# Substitutions in a minibinder against a bacterial YwqK family antitoxin

## The starting design

The starting design is a 69-residue minibinder that lays its second helix across the strands of its target, a bacterial toxin-antitoxin system antitoxin of the YwqK family. All structures and effects described here are computed, and none has been confirmed by experiment.

Target sequence: MIKPHIFIFLLLFISNIFSQQEFNIKSLINVDGIYKKIGSMEPAAGLVFSRVKNKKMNMGRLINGKKQGYWIEIHRDERRLEETYKDGQLDGSVSLYYKNGQKEWRHTYNHGILDGPYTKWYKNGQRSVEGAFENGDAVGIWAWWNEQGKVIKKEIYKKGTRGYLMGYKKYISKYVISNP

Starting binder: MLTEKEKRVLKRLFKNGGKVSFKSRTDLYDFHFKALEYGFEKLSEHPDKKYEIEIEMDEDSLKFPKEEL

Predicted starting complex, target first:
């Protein structure tokens, strides 16, 4: 016999699943960083999906109009993008996969800013670029390889080379931040 | 690697500024990392106007012509 507290928990879990709102991404607009349903001024909360050739493709979750947790986009060329969000900001890994399922690139965000490892691969699985970011700046040893796995370039970047890196950081921030 | 069209667009954007909009986050990241590669090649060292590039996910209200890369 199932214990009452387990049974109640299961009922609450089932109830939450059935009560959760679902939105087609096309039914949403982003207003100052908050996703809202078109025709309503209330922040959207629930599961978001898209339709590709009449197939429902789950994308991720909104809490108070902000992306939270794991988000997936299937590109028209069948590449898969995976993003990690916390409170509407990129926080954690972001990965792109080739159509064949191999990683194309992976980088790391902390509170919406590039911070941590950066790796890019060829379709054959060989690394093509490896480096790191710290607070939006490329830092440390960066290396490039050809498709045969031979090193073709190495560079060392210092933290706080502000002139050029300030401009570069600004473009990187504007590229990513401009997506609500 | 960067195509000649991509190099021309990136050079113009770094020189003159402007907005680029994308209908998918994958396309945004494709452009973002091409701009990063361009920057590592130090093509923006030449004396130019201020560089700013704004990227928006804008499926319905674009105020600038969209750039295709």

The beginning of helix 2 is largely polar. Binder R25 forms a salt bridge with target E83 and hydrogen bonds with E73 and Y85, while lying near the like-charged K67. Binder T26 bonds to target E73, D27 to H75 and R76, and D30 pairs with R79.

Further along, binder Y29 rests on target L81, V94, W105 and H107 and hydrogen bonds to E83. Binder F33 meets target W105, H107 and Y118, and F40 meets A138, W142 and Y157. Binder loop residues 52 to 55 lie against target K174 and Y175.

Each mutant is compared with the template, meaning the best design so far.

## E37L

Variant E37L shows a predicted loss in affinity. Binder E37 forms a salt bridge with target K120, which leucine cannot do. The mutant has no reliable placement on the target, so the lost charge pair is a plausible cause but remains an inference. The template keeps E37.

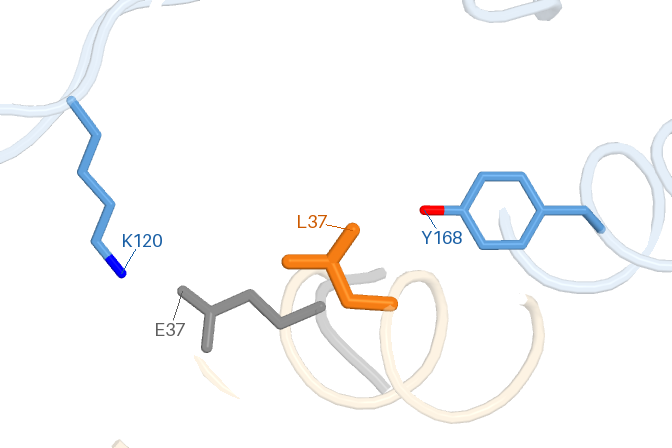
E37L (old side chain gray, new one orange) is laid onto the earlier pose near target K120 and Y168 (blue). In every panel, a dashed line is a polar contact in that particular model; the text follows the consensus of the predictions, so the two can differ.

## E54D

E54D likely leaves complex formation about the same. The binder shifts, yet aspartate lies against target K174 just as glutamate does. This loop position seems to tolerate a shorter acid, but with no clear gain the substitution is not kept.

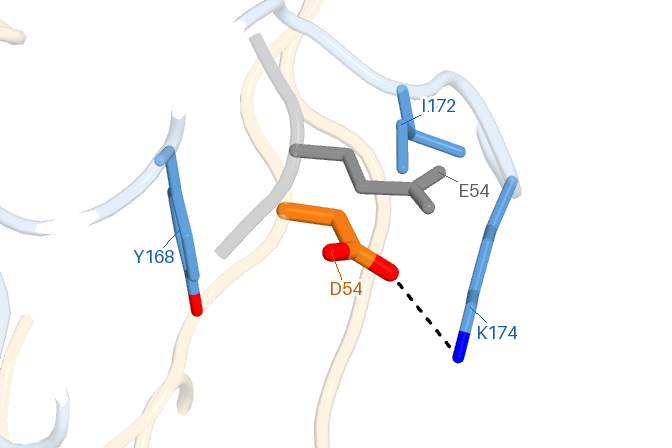
E54D is shown with target Y168, I172 and K174, the old binder laid onto the new pose.

## L36Y

Carrying L36Y, the binder is predicted to bind worse than the template. Binder L36 makes a nonpolar contact with target F133, and the mutant cannot be placed with confidence. Tyrosine is longer, more rigid and polar at its tip, so it may fit poorly in the space leucine occupies. L36 stays.

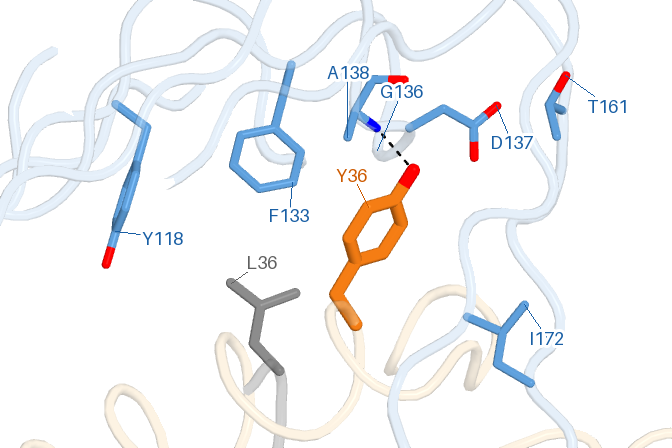
L36Y is shown among target residues including Y118, F133 and A138.

## H32R

For H32R, predicted binding to the target is far lower. Binder H32 rests against target Y175, whereas the arginine mutant yields no dependable pose. A long, charged chain may be hard to accommodate in place of a compact ring here. The template is unchanged.

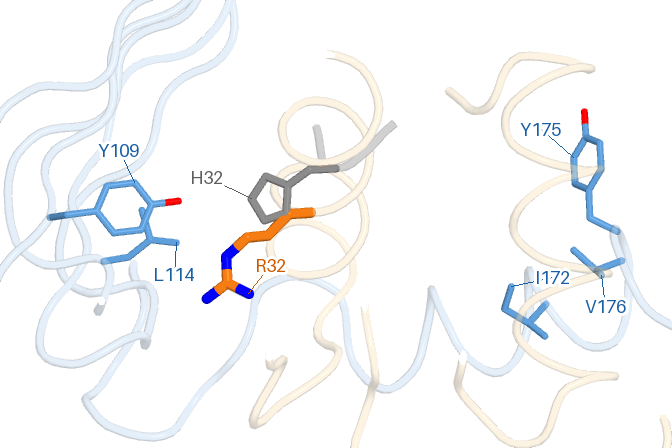
H32R is shown with nearby target residues including Y109, L114 and Y175.

## E52Q/E54F

In the presence of E52Q/E54F, modelled binding appears enhanced. Binder position 52 gives up a salt bridge with target K174 and settles against M166. Position 54 also leaves K174, and its new ring only grazes target V176 and I177. The pose shifts, and binder H32 loses target Y175.

Removing two negative charges may let the loop sit more comfortably against nonpolar residues, although the contacts are modest and neither substitution can be credited alone. This mutant becomes the template.

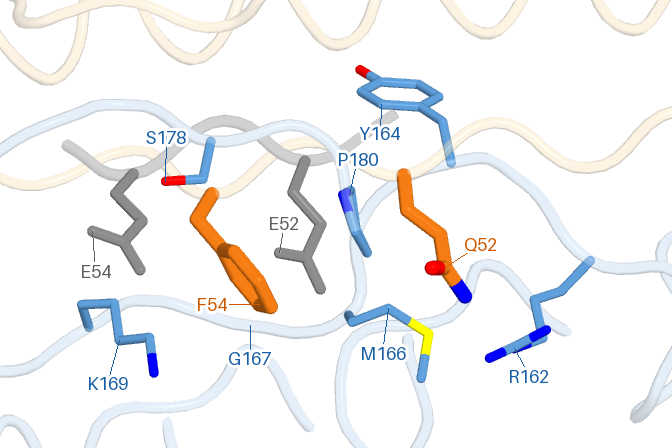
E52Q/E54F is shown near target Y164, M166 and S178, the old binder laid onto the new pose.

## R25N/E56V

With R25N/E56V applied, binding is expected to be reduced. Binder N25 keeps the backbone hydrogen bond to target E73 and bonds to E83, but the salt bridge with E83 and the bond to Y85 are gone. Binder position 56 trades contact with target V176 for a glancing touch on I172, and the binder sits differently.

A short, neutral amide probably replaces arginine only in part, though E56V may contribute. Neither substitution is kept.

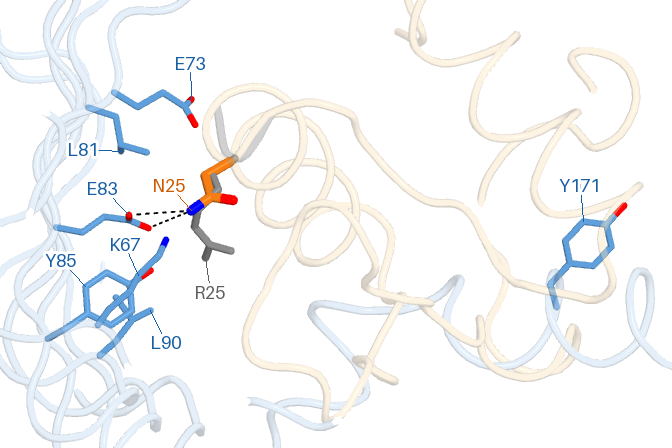
R25N is shown with target residues including K67, E73, E83 and Y85.

## K63R/E67R

Variant K63R/E67R gives a predicted gain in affinity. Neither binder position, 63 in strand 2 or 67 in a loop, has a persistent target contact before or after. The pose shifts so that binder F40 gains target Y164, while binder L36 and M57 lose target F133 and Y175, respectively.

The contacts do not explain the gain, which may be an indirect effect of the binder's charge or conformation. Both substitutions enter the template.

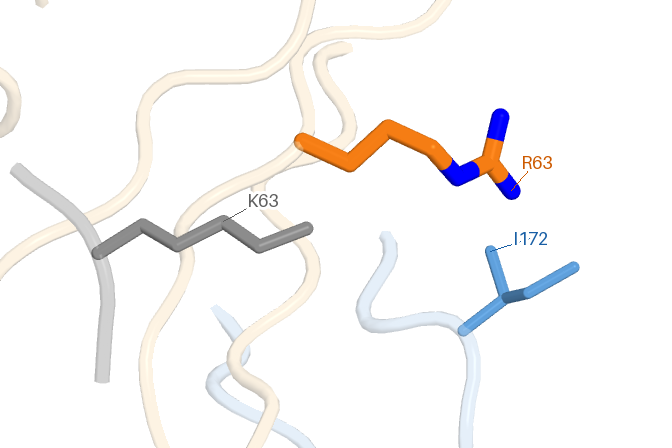
K63R is shown with target I172, the old binder laid onto the new pose.

## I53F

I53F likely disfavors complex formation. In the template, binder loop residue I53 lies against target I177, but phenylalanine finds no lasting partner. As the pose shifts, binder F33 loses target Y118, L36 loses a backbone hydrogen bond to Y164, and F40 loses A138 while gaining Y171.

The larger ring apparently disturbs the seating of helix 2, so added hydrophobic bulk need not improve packing. I53 stays.

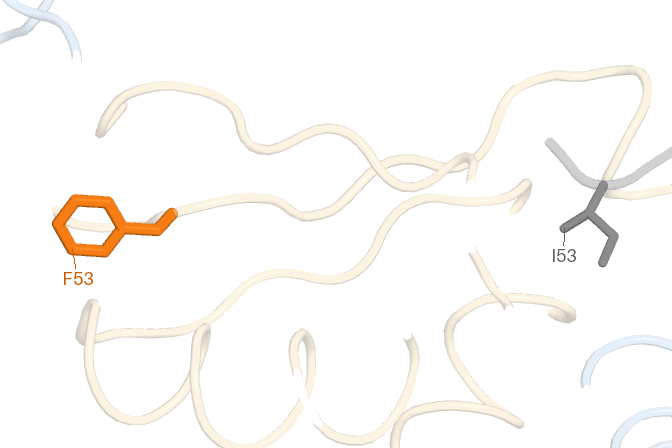
I53F is shown with the old binder laid onto the new pose and no target residue close enough to draw.

## Y29F/M57E

Carrying Y29F/M57E, the binder is predicted to bind far worse than the template. Binder Y29 sets its ring on target L81, V94 and W105 and its hydroxyl toward E83. Phenylalanine keeps the ring but cannot make that hydrogen bond. M57E adds a charge where the binder only brushes target L90.

No trustworthy pose emerges. The missing hydroxyl is a reasonable suspect, but the two effects cannot be separated, and both substitutions are dropped.

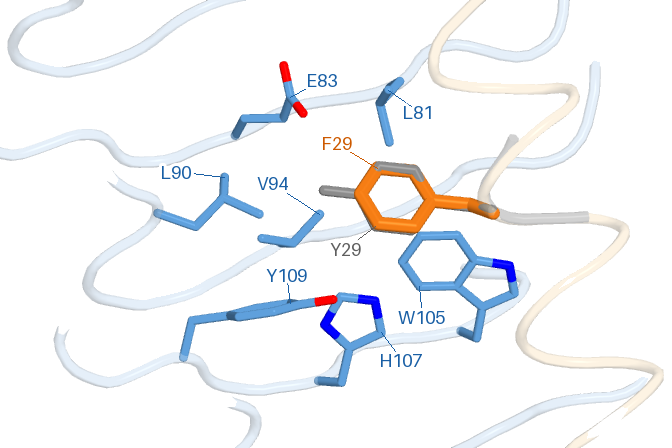
Y29F is shown with target residues including L81, E83, V94 and W105.

## F54W/M57I

For F54W/M57I, computed binding is much lower. Binder F54 lies against target K174 in the current template, whereas tryptophan holds no consistent contact. Binder position 57 exchanges a faint contact with target L90 for another with Y168.

The binder adopts a different pose. A bulkier ring or a branched side chain may reshape the loop, but these few contacts hardly explain so large a loss. The template stands.

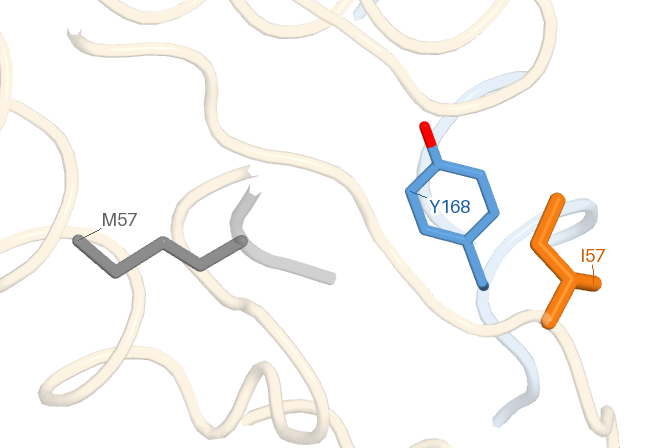
M57I is shown with target Y168, the old binder laid onto the new pose.

## Y29N/F33N

In the presence of Y29N/F33N, predicted binding appears greatly diminished. Binder Y29 and F33, one helical turn apart, together cover target L81, V94, W105, H107 and Y118. The mutant has no well-defined placement.

Two small amides probably cannot cover this broad surface, and asparagine is also a poor helix former. Both rings remain in the template.

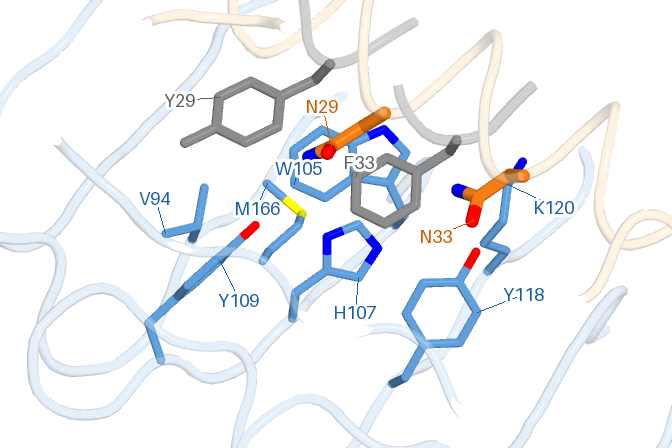
Y29N/F33N is laid onto the earlier pose near target V94, W105, H107 and Y118.

## D27S/L36Y

With D27S/L36Y applied, binding is expected to be sharply reduced. Binder D27 hydrogen bonds to target H75, while serine makes no stable contact. Binder L36 rests on target Y164 and bonds to it through the backbone, while tyrosine only skims L114.

In the shifted pose, binder Y29 gains target L90, but T26 loses both bonds to E73 and F40 loses Y164. Both ends of the helix thus give up contacts. L36Y is also unfavorable alone in the starting design, so the share due to D27S is uncertain. Neither is kept.

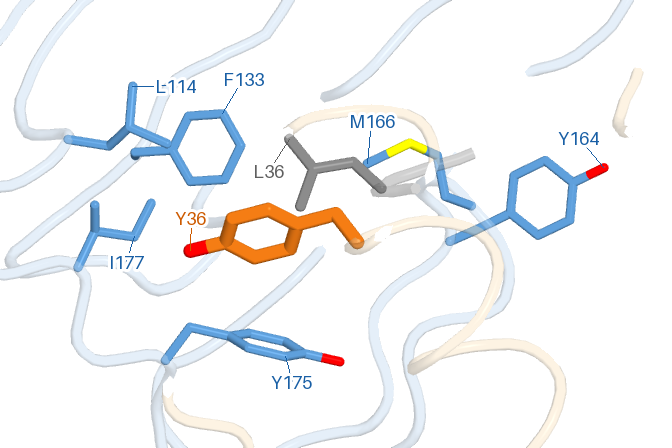
L36Y is shown with target residues including L114, F133 and Y164.

## R25H/K50R

Variant R25H/K50R shows a large predicted loss in affinity. Histidine is shorter than arginine and mostly neutral, making it an unlikely substitute in binder R25's bonds to target E83 and Y85. Binder K50 has no regular target contact to lose.

The mutant's placement is uncertain. Position 25 is the likelier cause, though K50R is not tested alone, and the template stays as it is.

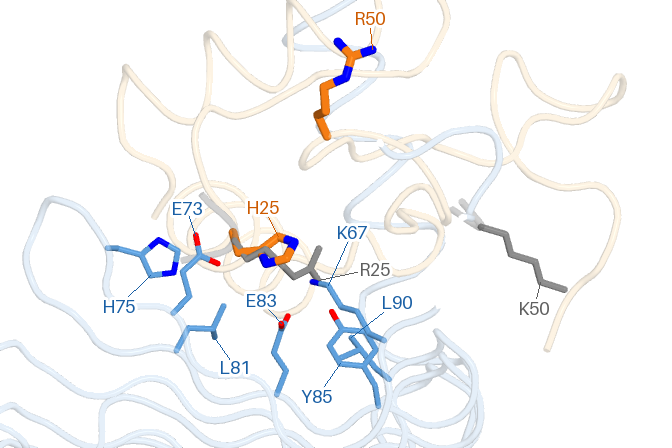
R25H/K50R is shown with target residues including E73, H75, E83 and Y85.

## Y29F/F40Y

Y29F/F40Y likely disfavors complex formation strongly. The pair removes the hydroxyl that binder Y29 offers to target E83 and adds one to binder F40, which lies against target A138, Y157 and Y164.

No reliable pose results. A second large loss involving Y29F supports a role for that hydroxyl, although a polar tip at position 40 could also be costly. Neither substitution is carried forward.

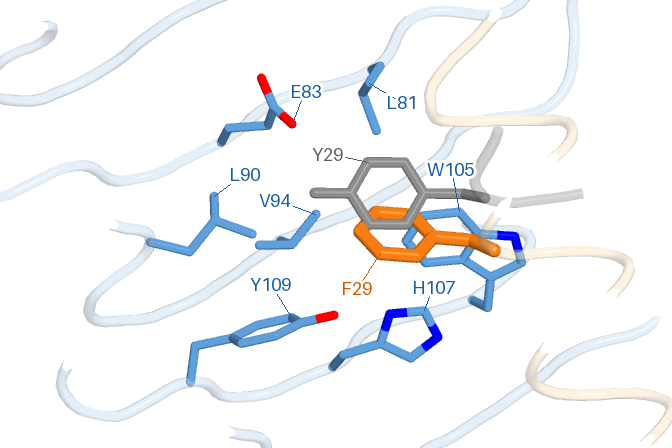
Y29F is shown amid target L81, E83, V94, W105 and H107.

## I53F/F54Q

Carrying I53F/F54Q, the binder is predicted to bind much worse than the template. The binder loop residues that contact target I177 and K174 are both replaced, and the complex cannot be modelled with confidence. I53F is already unfavorable alone, and removing the neighboring ring may compound the problem. The template keeps I53 and F54.

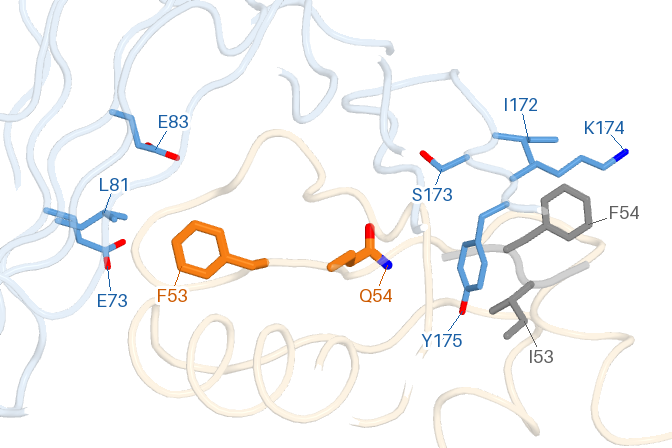
I53F/F54Q is laid onto the earlier pose with target residues including I172, K174 and Y175.

## R25E/I55L

For R25E/I55L, expected binding is far lower. Binder R25 pairs with target E83, so glutamate would put a negative charge near both E83 and E73. Binder I55 only lightly touches target S173 and Y175.

The mutant finds no convincing pose. Repulsion is a plausible reason despite the nearby positive charge of target K67, though I55L may play a part. Both substitutions are discarded.

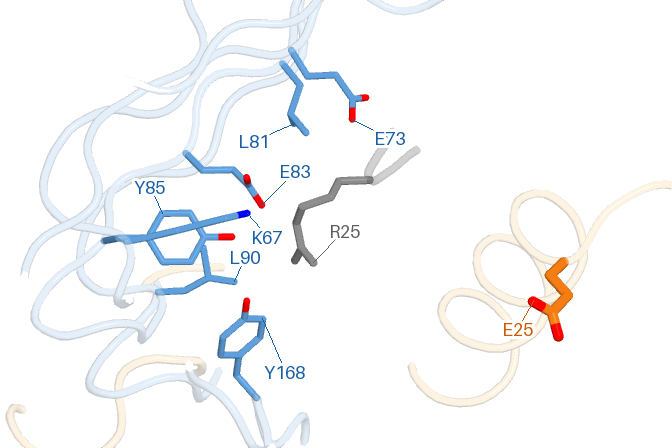
R25E is laid onto the earlier pose near target K67, E73, E83 and Y85.

## F33H

In the presence of F33H, modelled binding appears enhanced. Binder F33 lies against target H107 and Y118. Histidine instead rests on W105 and H107 and adds a hydrogen bond to H107. The pose shifts, and binder L36 loses its backbone bond to target Y164, while F40 also parts from Y164.

Histidine keeps a flat ring while supplying polar nitrogens, which probably suits this aromatic but partly polar patch. This mutant becomes the template.

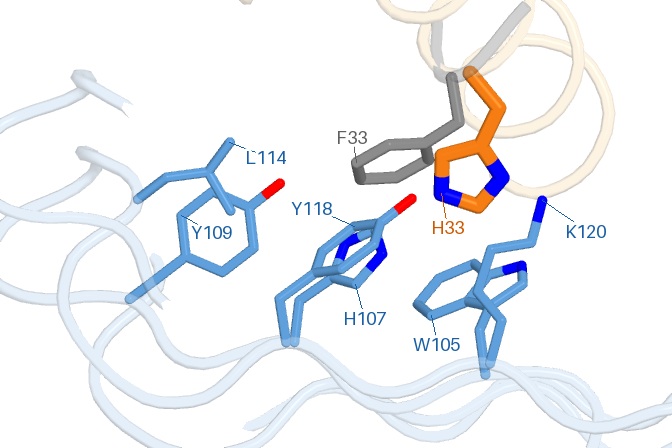
F33H is shown with target residues including W105, H107 and Y118.

## The final design

The best design overall carries F33H/E52Q/E54F/K63R/E67R. It is predicted to bind far better than the starting design, and its interface is modelled with confidence.

Final binder: MLTEKEKRVLKRLFKNGGKVSFKSRTDLYDFHHKALEYGFEKLSEHPDKKYQIFIEMDEDSLRFPKREL

Helix 2 still provides most of the interface, now including binder L43 against target Y157. In the loop, binder F54 rests on target K174, and binder E59 contacts target N30, hydrogen bonds to Y35 and forms a salt bridge with K67.

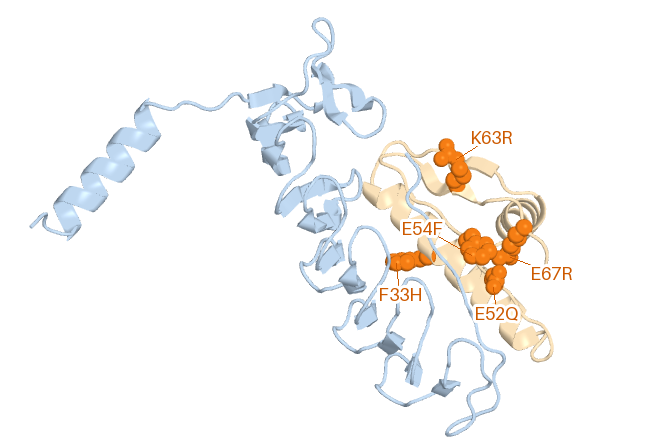
The final complex shows the target in pale blue and the binder in pale orange, with side chains that differ from the start as orange spheres.

## What this target wants from a binder

The predictions favor a helix with a polar beginning: arginine at binder position 25 for target E83, threonine at 26 for E73, and aspartates at 27 and 30 for H75, R76 and R79. In the middle they favor rings that also hydrogen bond, with Y29 covering target L81, V94 and W105 while bonding to E83, and H33 meeting W105 and H107. At the far end, nonpolar binder F40 covers target A138, W142 and Y157. The support for R25, D27, Y29 and F40 comes from contacts and paired substitutions, while T26 and D30 are never varied.

Outside the helix, the predictions favor binder Q52 with F54, and R63 with R67, each as a pair. They argue against arginine at 32, tyrosine at 36, leucine at 37 and phenylalanine at 53, each unfavorable alone. More tentatively, they advise against shortening or reversing the charge of R25, and against removing the hydroxyl or ring of Y29.